The target was the HicB-like antitoxin of toxin-antitoxin system domain-containing protein from Methylomicrobium.

Target sequence: MRYLAIIEPAHNGFTAYSPDLPVCSVNSLTEEKAAEALKEALKRHIKKMKQGGLETPQSYCKTTVIEITF

Starting nanobody, numbered sequentially: QVQLQESGGGLVQTGGSLRLSCKASGRTFSIQLMAWSRQAPGKQREFVASILVKSGHTYYSGSVKGRFTVSRDNAKETVYLQMNDLKPEDSAVYYCAAVSIEESGGESDLSIYWGRGTQVTVSS

Predicted complex (target, then binder):
Amino acid sequence: MRYLAIIEPAHNGFTAYSPDLPVCSVNSLTEEKAAEALKEALKRHIKKMKQGGLETPQSYCKTTVIEITF
Amino acid sequence: QVQLQESGGGLVQTGGSLRLSCKASGRTFSIQLMAWSRQAPGKQREFVASILVKSGHTYYSGSVKGRFTVSRDNAKETVYLQMNDLKPEDSAVYYCAAVSIEESGGESDLSIYWGRGTQVTVSS
């Protein structure tokens, strides 16, 4: 299964979360570590939801680049 | 810390419609997803539908897709399940669920809260 990850600069590193399943956000020193930490956190939460009798949404978010001209 | 109260269950004939409601109270600002599950006698609880609070994106089990619609009124902290074209197989106790995220010490904790359920009975 695939989820979109958003990685943003933060005070001392990077923050990562998924808009497809916004049940956590994580912080790490590098983009790569933030993405990996998000993956592990989402694995735990998805497992807990499924064990509780819920299903998680399939990924639905898309990315695009928009150019603003003046 | 989240309380859920379902309503709107009852007896309805095959082909009929029913609308369930679930009102959330307590620490509702931490709710990220609300859902419906159901349980018939002698069967395991099964997922029915869910809605993401922020985006409004919905997800359905295959057995109800096209017949049921989940929606949410953010101002009332209420999720709904519109059930159309009901079948005897839809007879069950329907439970509302809320997925809440609590943050503590830099960690996120996921909690699932359940309502008491409301009975739906579909007669031939």

All structures and changes in binding described here were predicted by computation, not measured.

## Design 1: L52A/S108D/L110P

The nanobody's Leu52, in CDR2, lay against target Pro22 and Tyr60. In CDR3, Ser108 only grazed the target, while Leu110 rested on helix residues His45, Lys48 and Met49 and made a backbone hydrogen bond to Lys48. The mutations were predicted to destabilize the complex severely, leaving no reliable pose. Lost hydrophobic surface or proline's backbone constraints may have contributed. The starting nanobody remained the current lead.

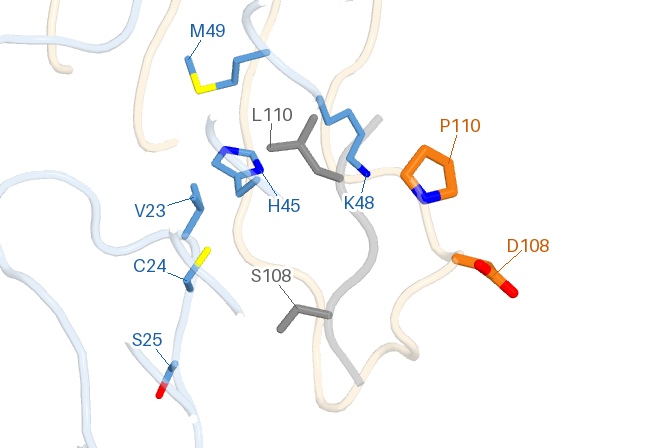
L110P and S108D near target His45, Lys48 and Met49, with old side chains gray, new ones orange and target residues blue. These views use one predicted model apiece and draw its polar contacts as dashes; the description keeps to bonds found in a majority of the models.

## Design 2: H57R/I101R/L110I

Binder His57 in CDR2 touched target Tyr60, Ile101 in CDR3 touched Val23, and Leu110 sat on the helix. Predicted affinity was essentially unchanged, and the mutations were not kept. Arg57 still met Tyr60, Arg101 hydrogen-bonded to the Val23 backbone, and Ile110 preserved the helix contacts, suggesting that another aliphatic residue could serve there.

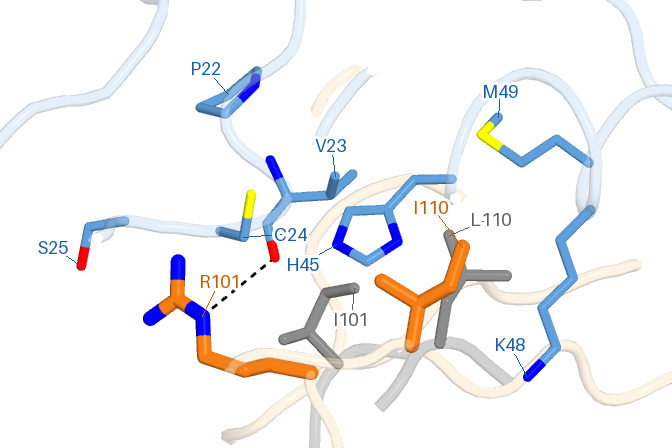
L110I and I101R beside target Val23, Cys24, His45, Lys48 and Met49.

## Design 3: I112V

Ile112, in the binder's CDR3, contacted target Met49 and Leu54. Valine was predicted to impair binding and was dropped. It touched Gly52 and Leu54 but missed Met49, and binder Leu110 lost its hydrogen bond to Lys48. The shorter side chain probably filled this hydrophobic site less well.

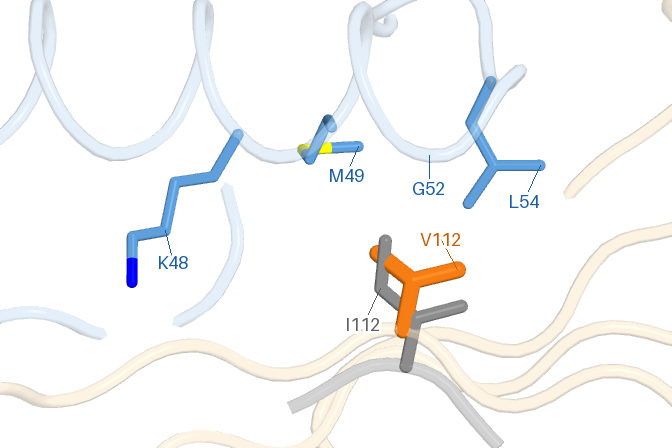
I112V among target Met49, Gly52 and Leu54.

## Design 4: Q32R/L52I/K54R

Binder Gln32 in CDR1 brushed target Pro22 and Val23, Leu52 met Pro22 and Tyr60, and Lys54 in CDR2 had no lasting partner. Together the mutations were expected to enhance affinity, and this design became the current lead. Arg32 lay on Val23, Ile52 on Pro22 and Pro57, and Arg54 on Pro22 and Tyr17, hydrogen-bonding to the latter. Arginine's reach and flat guanidinium group may have helped, although no mutation could be credited alone.

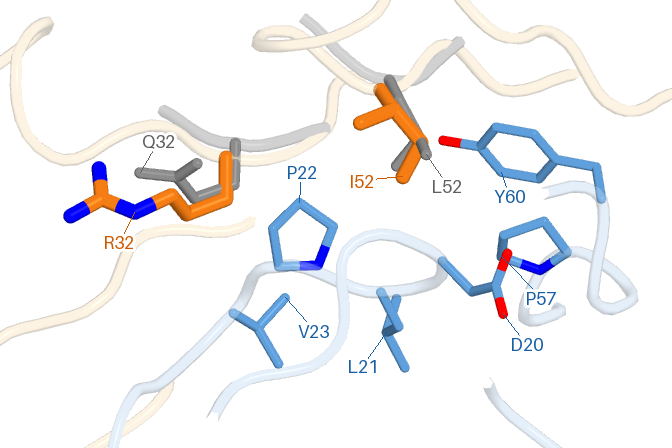
L52I and Q32R near target Pro22, Val23, Pro57 and Tyr60.

## Design 5: I52V/S108T/L110E

In the current lead, Ile52 touched target Pro22 and Pro57, Ser108 hydrogen-bonded to His45, and Leu110 covered the helix. Predicted affinity fell, so the lead stood. Val52 reached only Pro22, neither Thr108 nor Glu110 held a steady contact, and binder Glu107 lost its salt bridge to Arg44. Glutamate was plausibly a poor match for the nonpolar surface around target Met49.

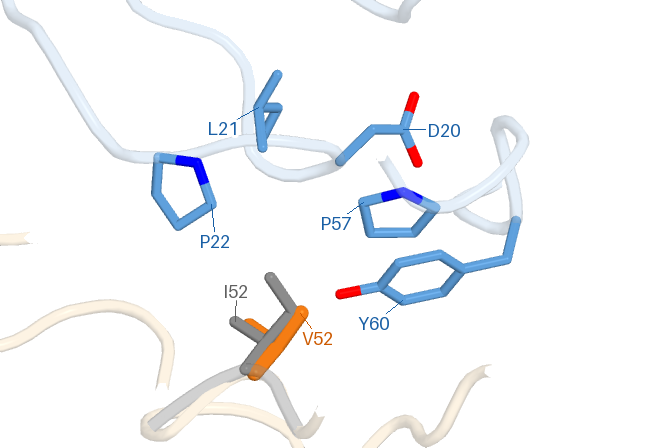
I52V beside target Pro22, Pro57 and Tyr60.

## Design 6: S55P/H57F/Y59R

In the binder's CDR2, Ser55 hydrogen-bonded to target Tyr60, His57 leaned on the same residue, and Tyr59 covered Thr56 and Pro57. The combination was predicted to impair binding greatly and was discarded. Phe57 stayed on Tyr60, but Pro55 disengaged and Arg59 turned to Gln58 and a salt bridge with Glu55. That charge pair apparently could not offset the lost hydrogen bond and aromatic packing.

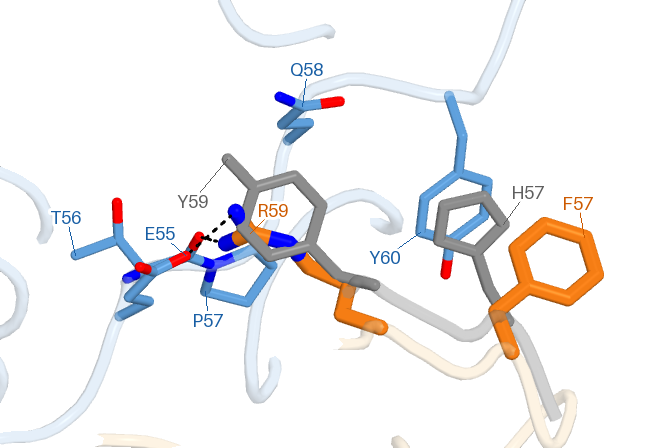
Y59R and H57F along target Glu55, Thr56, Pro57, Gln58 and Tyr60.

## Design 7: E103Y

Binder Glu103, in CDR3, made only glancing contact with target Cys24 and Ser25. Tyrosine was predicted to stabilize the complex and was carried forward. It settled on Cys24 and hydrogen-bonded to the Ser25 backbone. Binder Ile101 also gained contact with His45, and Ser108 a backbone hydrogen bond to Arg44, suggesting that the tyrosine helped seat the whole loop.

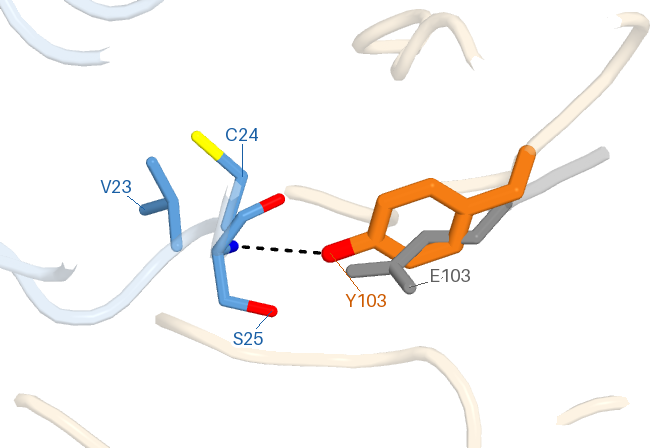
E103Y next to target Val23, Cys24 and Ser25.

## Design 8: Y103F

This mutation removed the hydroxyl from binder Tyr103, which engaged target Cys24 and the Ser25 backbone. Predicted affinity fell steeply, and tyrosine was retained. Phe103 found no stable contact, and the recently gained interactions of binder Ile101 and Ser108 disappeared. The hydroxyl probably anchored the ring.

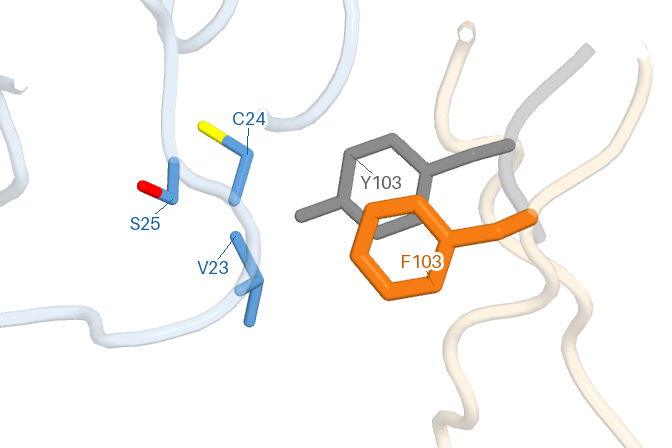
Y103F next to target Val23, Cys24 and Ser25.

## Design 9: R32H

The current lead's Arg32 rested on target Val23. Histidine was expected to reduce affinity sharply and was not adopted. It merely skimmed Pro22 and Val23, while binder Tyr103 lost its hydrogen bond to Ser25. Like the original glutamine, histidine may have been too short to cover this spot.

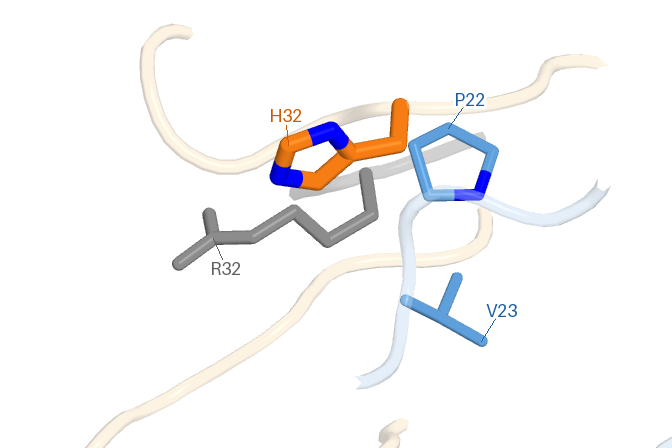
R32H near target Pro22 and Val23.

## Design 10: L33I

Leu33, in the binder's CDR1, contacted target Met49. The change to isoleucine was predicted to improve binding and gave a new current lead. Ile33 touched both Val23 and Met49, and binder Tyr59 gained a hydrogen bond to the Glu55 backbone. Branching closer to the main chain probably suited the space between the target's loop and helix.

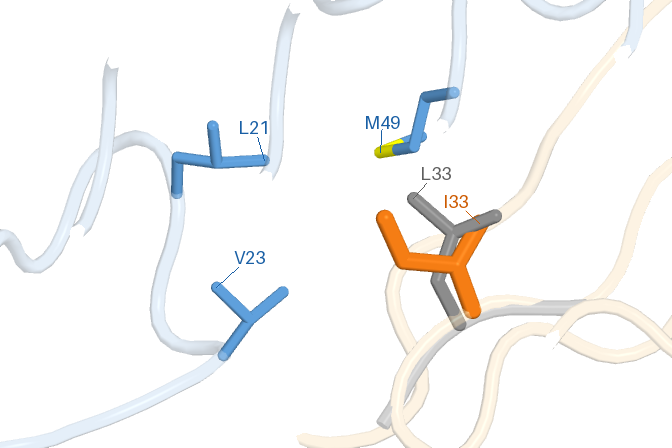
L33I with target Leu21, Val23 and Met49.

## Design 11: H57L

Binder His57 lay against target Tyr60. Leucine was predicted to destabilize the complex markedly, and the lead was unchanged. Leu57 still touched Tyr60, but binder Ile52 shifted from Tyr60 to Pro57, and Tyr59 lost its hydrogen bond. A flat, polar group, which arginine had also supplied, may fit better here, though the contacts did not fully explain so large an effect.

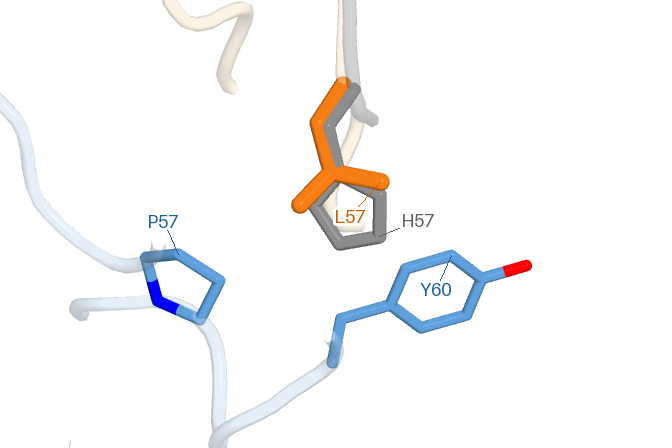
H57L beside target Pro57 and Tyr60.

## Design 12: A35G/Y59F/I112L

Binder Ala35 in CDR1 grazed target Leu54, and Ile112 packed against it. Tyr59 spanned Glu55 to Pro57 and hydrogen-bonded to the Glu55 backbone. These mutations were expected to reduce affinity and were set aside. Phe59 kept the packing without the hydrogen bond, Leu112 traded Leu54 for Met49, and Gly35 had no steady contact. Either the missing hydroxyl or poorer coverage of Leu54 could have been responsible.

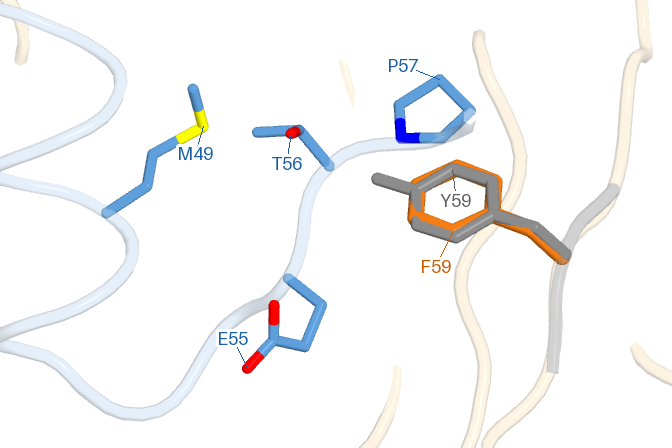
Y59F against target Glu55, Thr56 and Pro57.

## Design 13: R32I/A97Y/L110F

The binder's Arg32 touched target Val23, Ala97 at the base of CDR3 touched Leu54, and Leu110 occupied the helix face. The mutations were predicted to impair binding drastically and were rejected. No dependable pose emerged, so the cause was uncertain, but aromatic rings may have crowded sites that had held smaller residues.

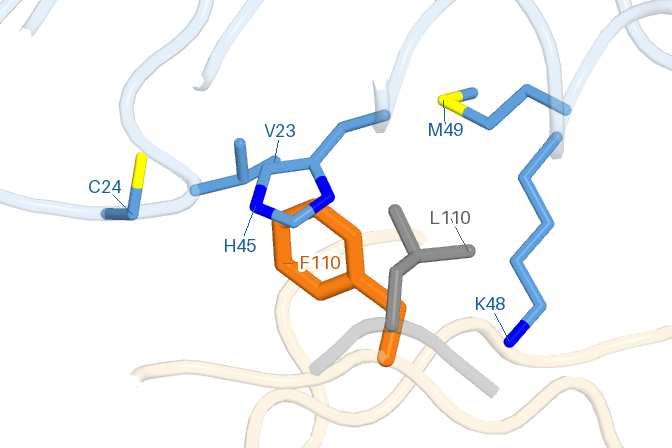
L110F near target His45, Lys48 and Met49, with the variant laid onto the earlier design's pose.

## Design 14: I101T

Binder Ile101 contacted target Val23 and His45. With threonine, predicted affinity stayed about level, and the lead kept isoleucine. Thr101 remained on Val23 and hydrogen-bonded to its backbone, as arginine had, but no longer reached His45. The polar contact seemingly compensated for the lost packing.

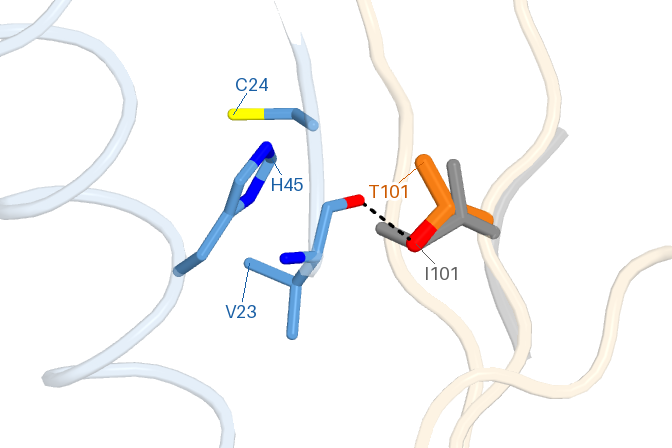
I101T among target Val23, Cys24 and His45.

## Design 15: S108L

Binder Ser108 hydrogen-bonded to target His45 and, through a backbone interaction, to Arg44. Leucine was predicted to destabilize the complex substantially and was not retained. It made neither bond and scarcely met Cys24 and His45, while binder Ile101 left His45 and Tyr103 left Cys24. A small polar residue was probably needed to hold CDR3 close to the helix.

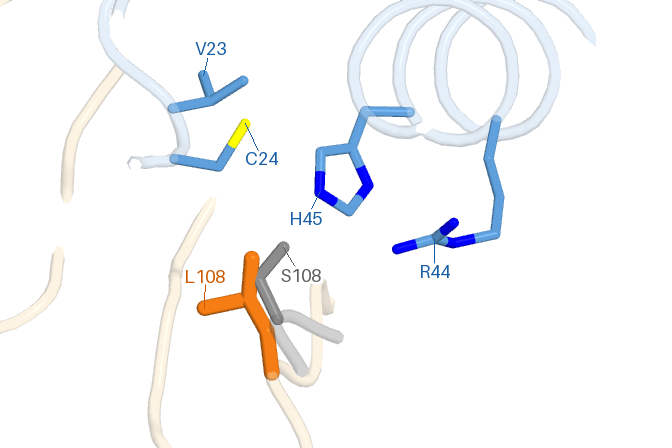
S108L near target Cys24, Arg44 and His45.

## Design 16: A97V/S108T/D109R

In the binder's CDR3, Ala97 touched target Leu54, Ser108 bonded to Arg44 and His45, and Asp109 formed a salt bridge with Lys48. Predicted affinity fell considerably, leaving the lead in place. Val97 stayed on Leu54, but Thr108 exchanged the hydrogen bonds for contact with Cys24, and Arg109 found no partner. Reversing the charge beside this basic helix likely added to the loss.

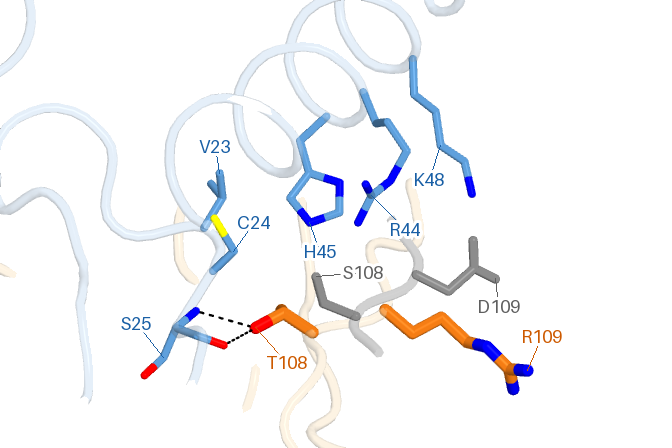
S108T and D109R near target Cys24, Arg44, His45 and Lys48.

## What the target favors

The best overall was design 10, carrying Q32R/L33I/L52I/K54R/E103Y. It had a confidently modelled interface and was predicted to bind far better than the starting nanobody.

Final sequence: QVQLQESGGGLVQTGGSLRLSCKASGRTFSIRIMAWSRQAPGKQREFVASIIVRSGHTYYSGSVKGRFTVSRDNAKETVYLQMNDLKPEDSAVYYCAAVSIEYSGGESDLSIYWGRGTQVTVSS

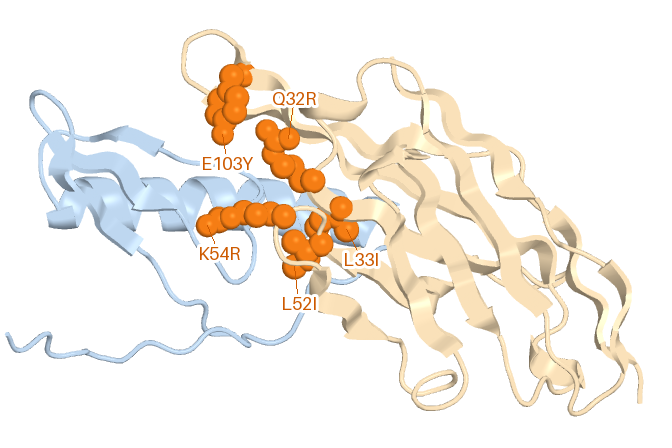
The final complex, with the target pale blue, the binder pale orange and side chains that differ from the start as orange spheres.

The predictions favored closely fitted aliphatic residues over the target's Val23, Met49 and Leu54: isoleucine at binder positions 33 and 112, and leucine or possibly isoleucine at 110. Framework Phe47 and Trp114 also covered target Leu54. On the target's helix, binder Ser108 supplied hydrogen bonds and Asp109 complemented Lys48.

Along the target's Tyr17 to Ser25 stretch, the favored binder residues were Arg32 on Val23 and Tyr103, with its hydroxyl, at the Ser25 backbone. Ile52 and Arg54 engaged target Pro22 but were gained only as part of a group. Binder Ser55 and His57 held target Tyr60, and Tyr59 covered Glu55 to Pro57. Binder position 101 tolerated polar residues that bonded to the Val23 backbone.

In the binder, the predictions argued against removing the Tyr103 hydroxyl, shortening Arg32 or Ile112, and placing leucine at 57 or 108. Less certainly, because the evidence came from combined mutations, they also disfavored losing the hydroxyls at 55 and 59, reversing the charge at 109, and putting proline, glutamate or phenylalanine at 110.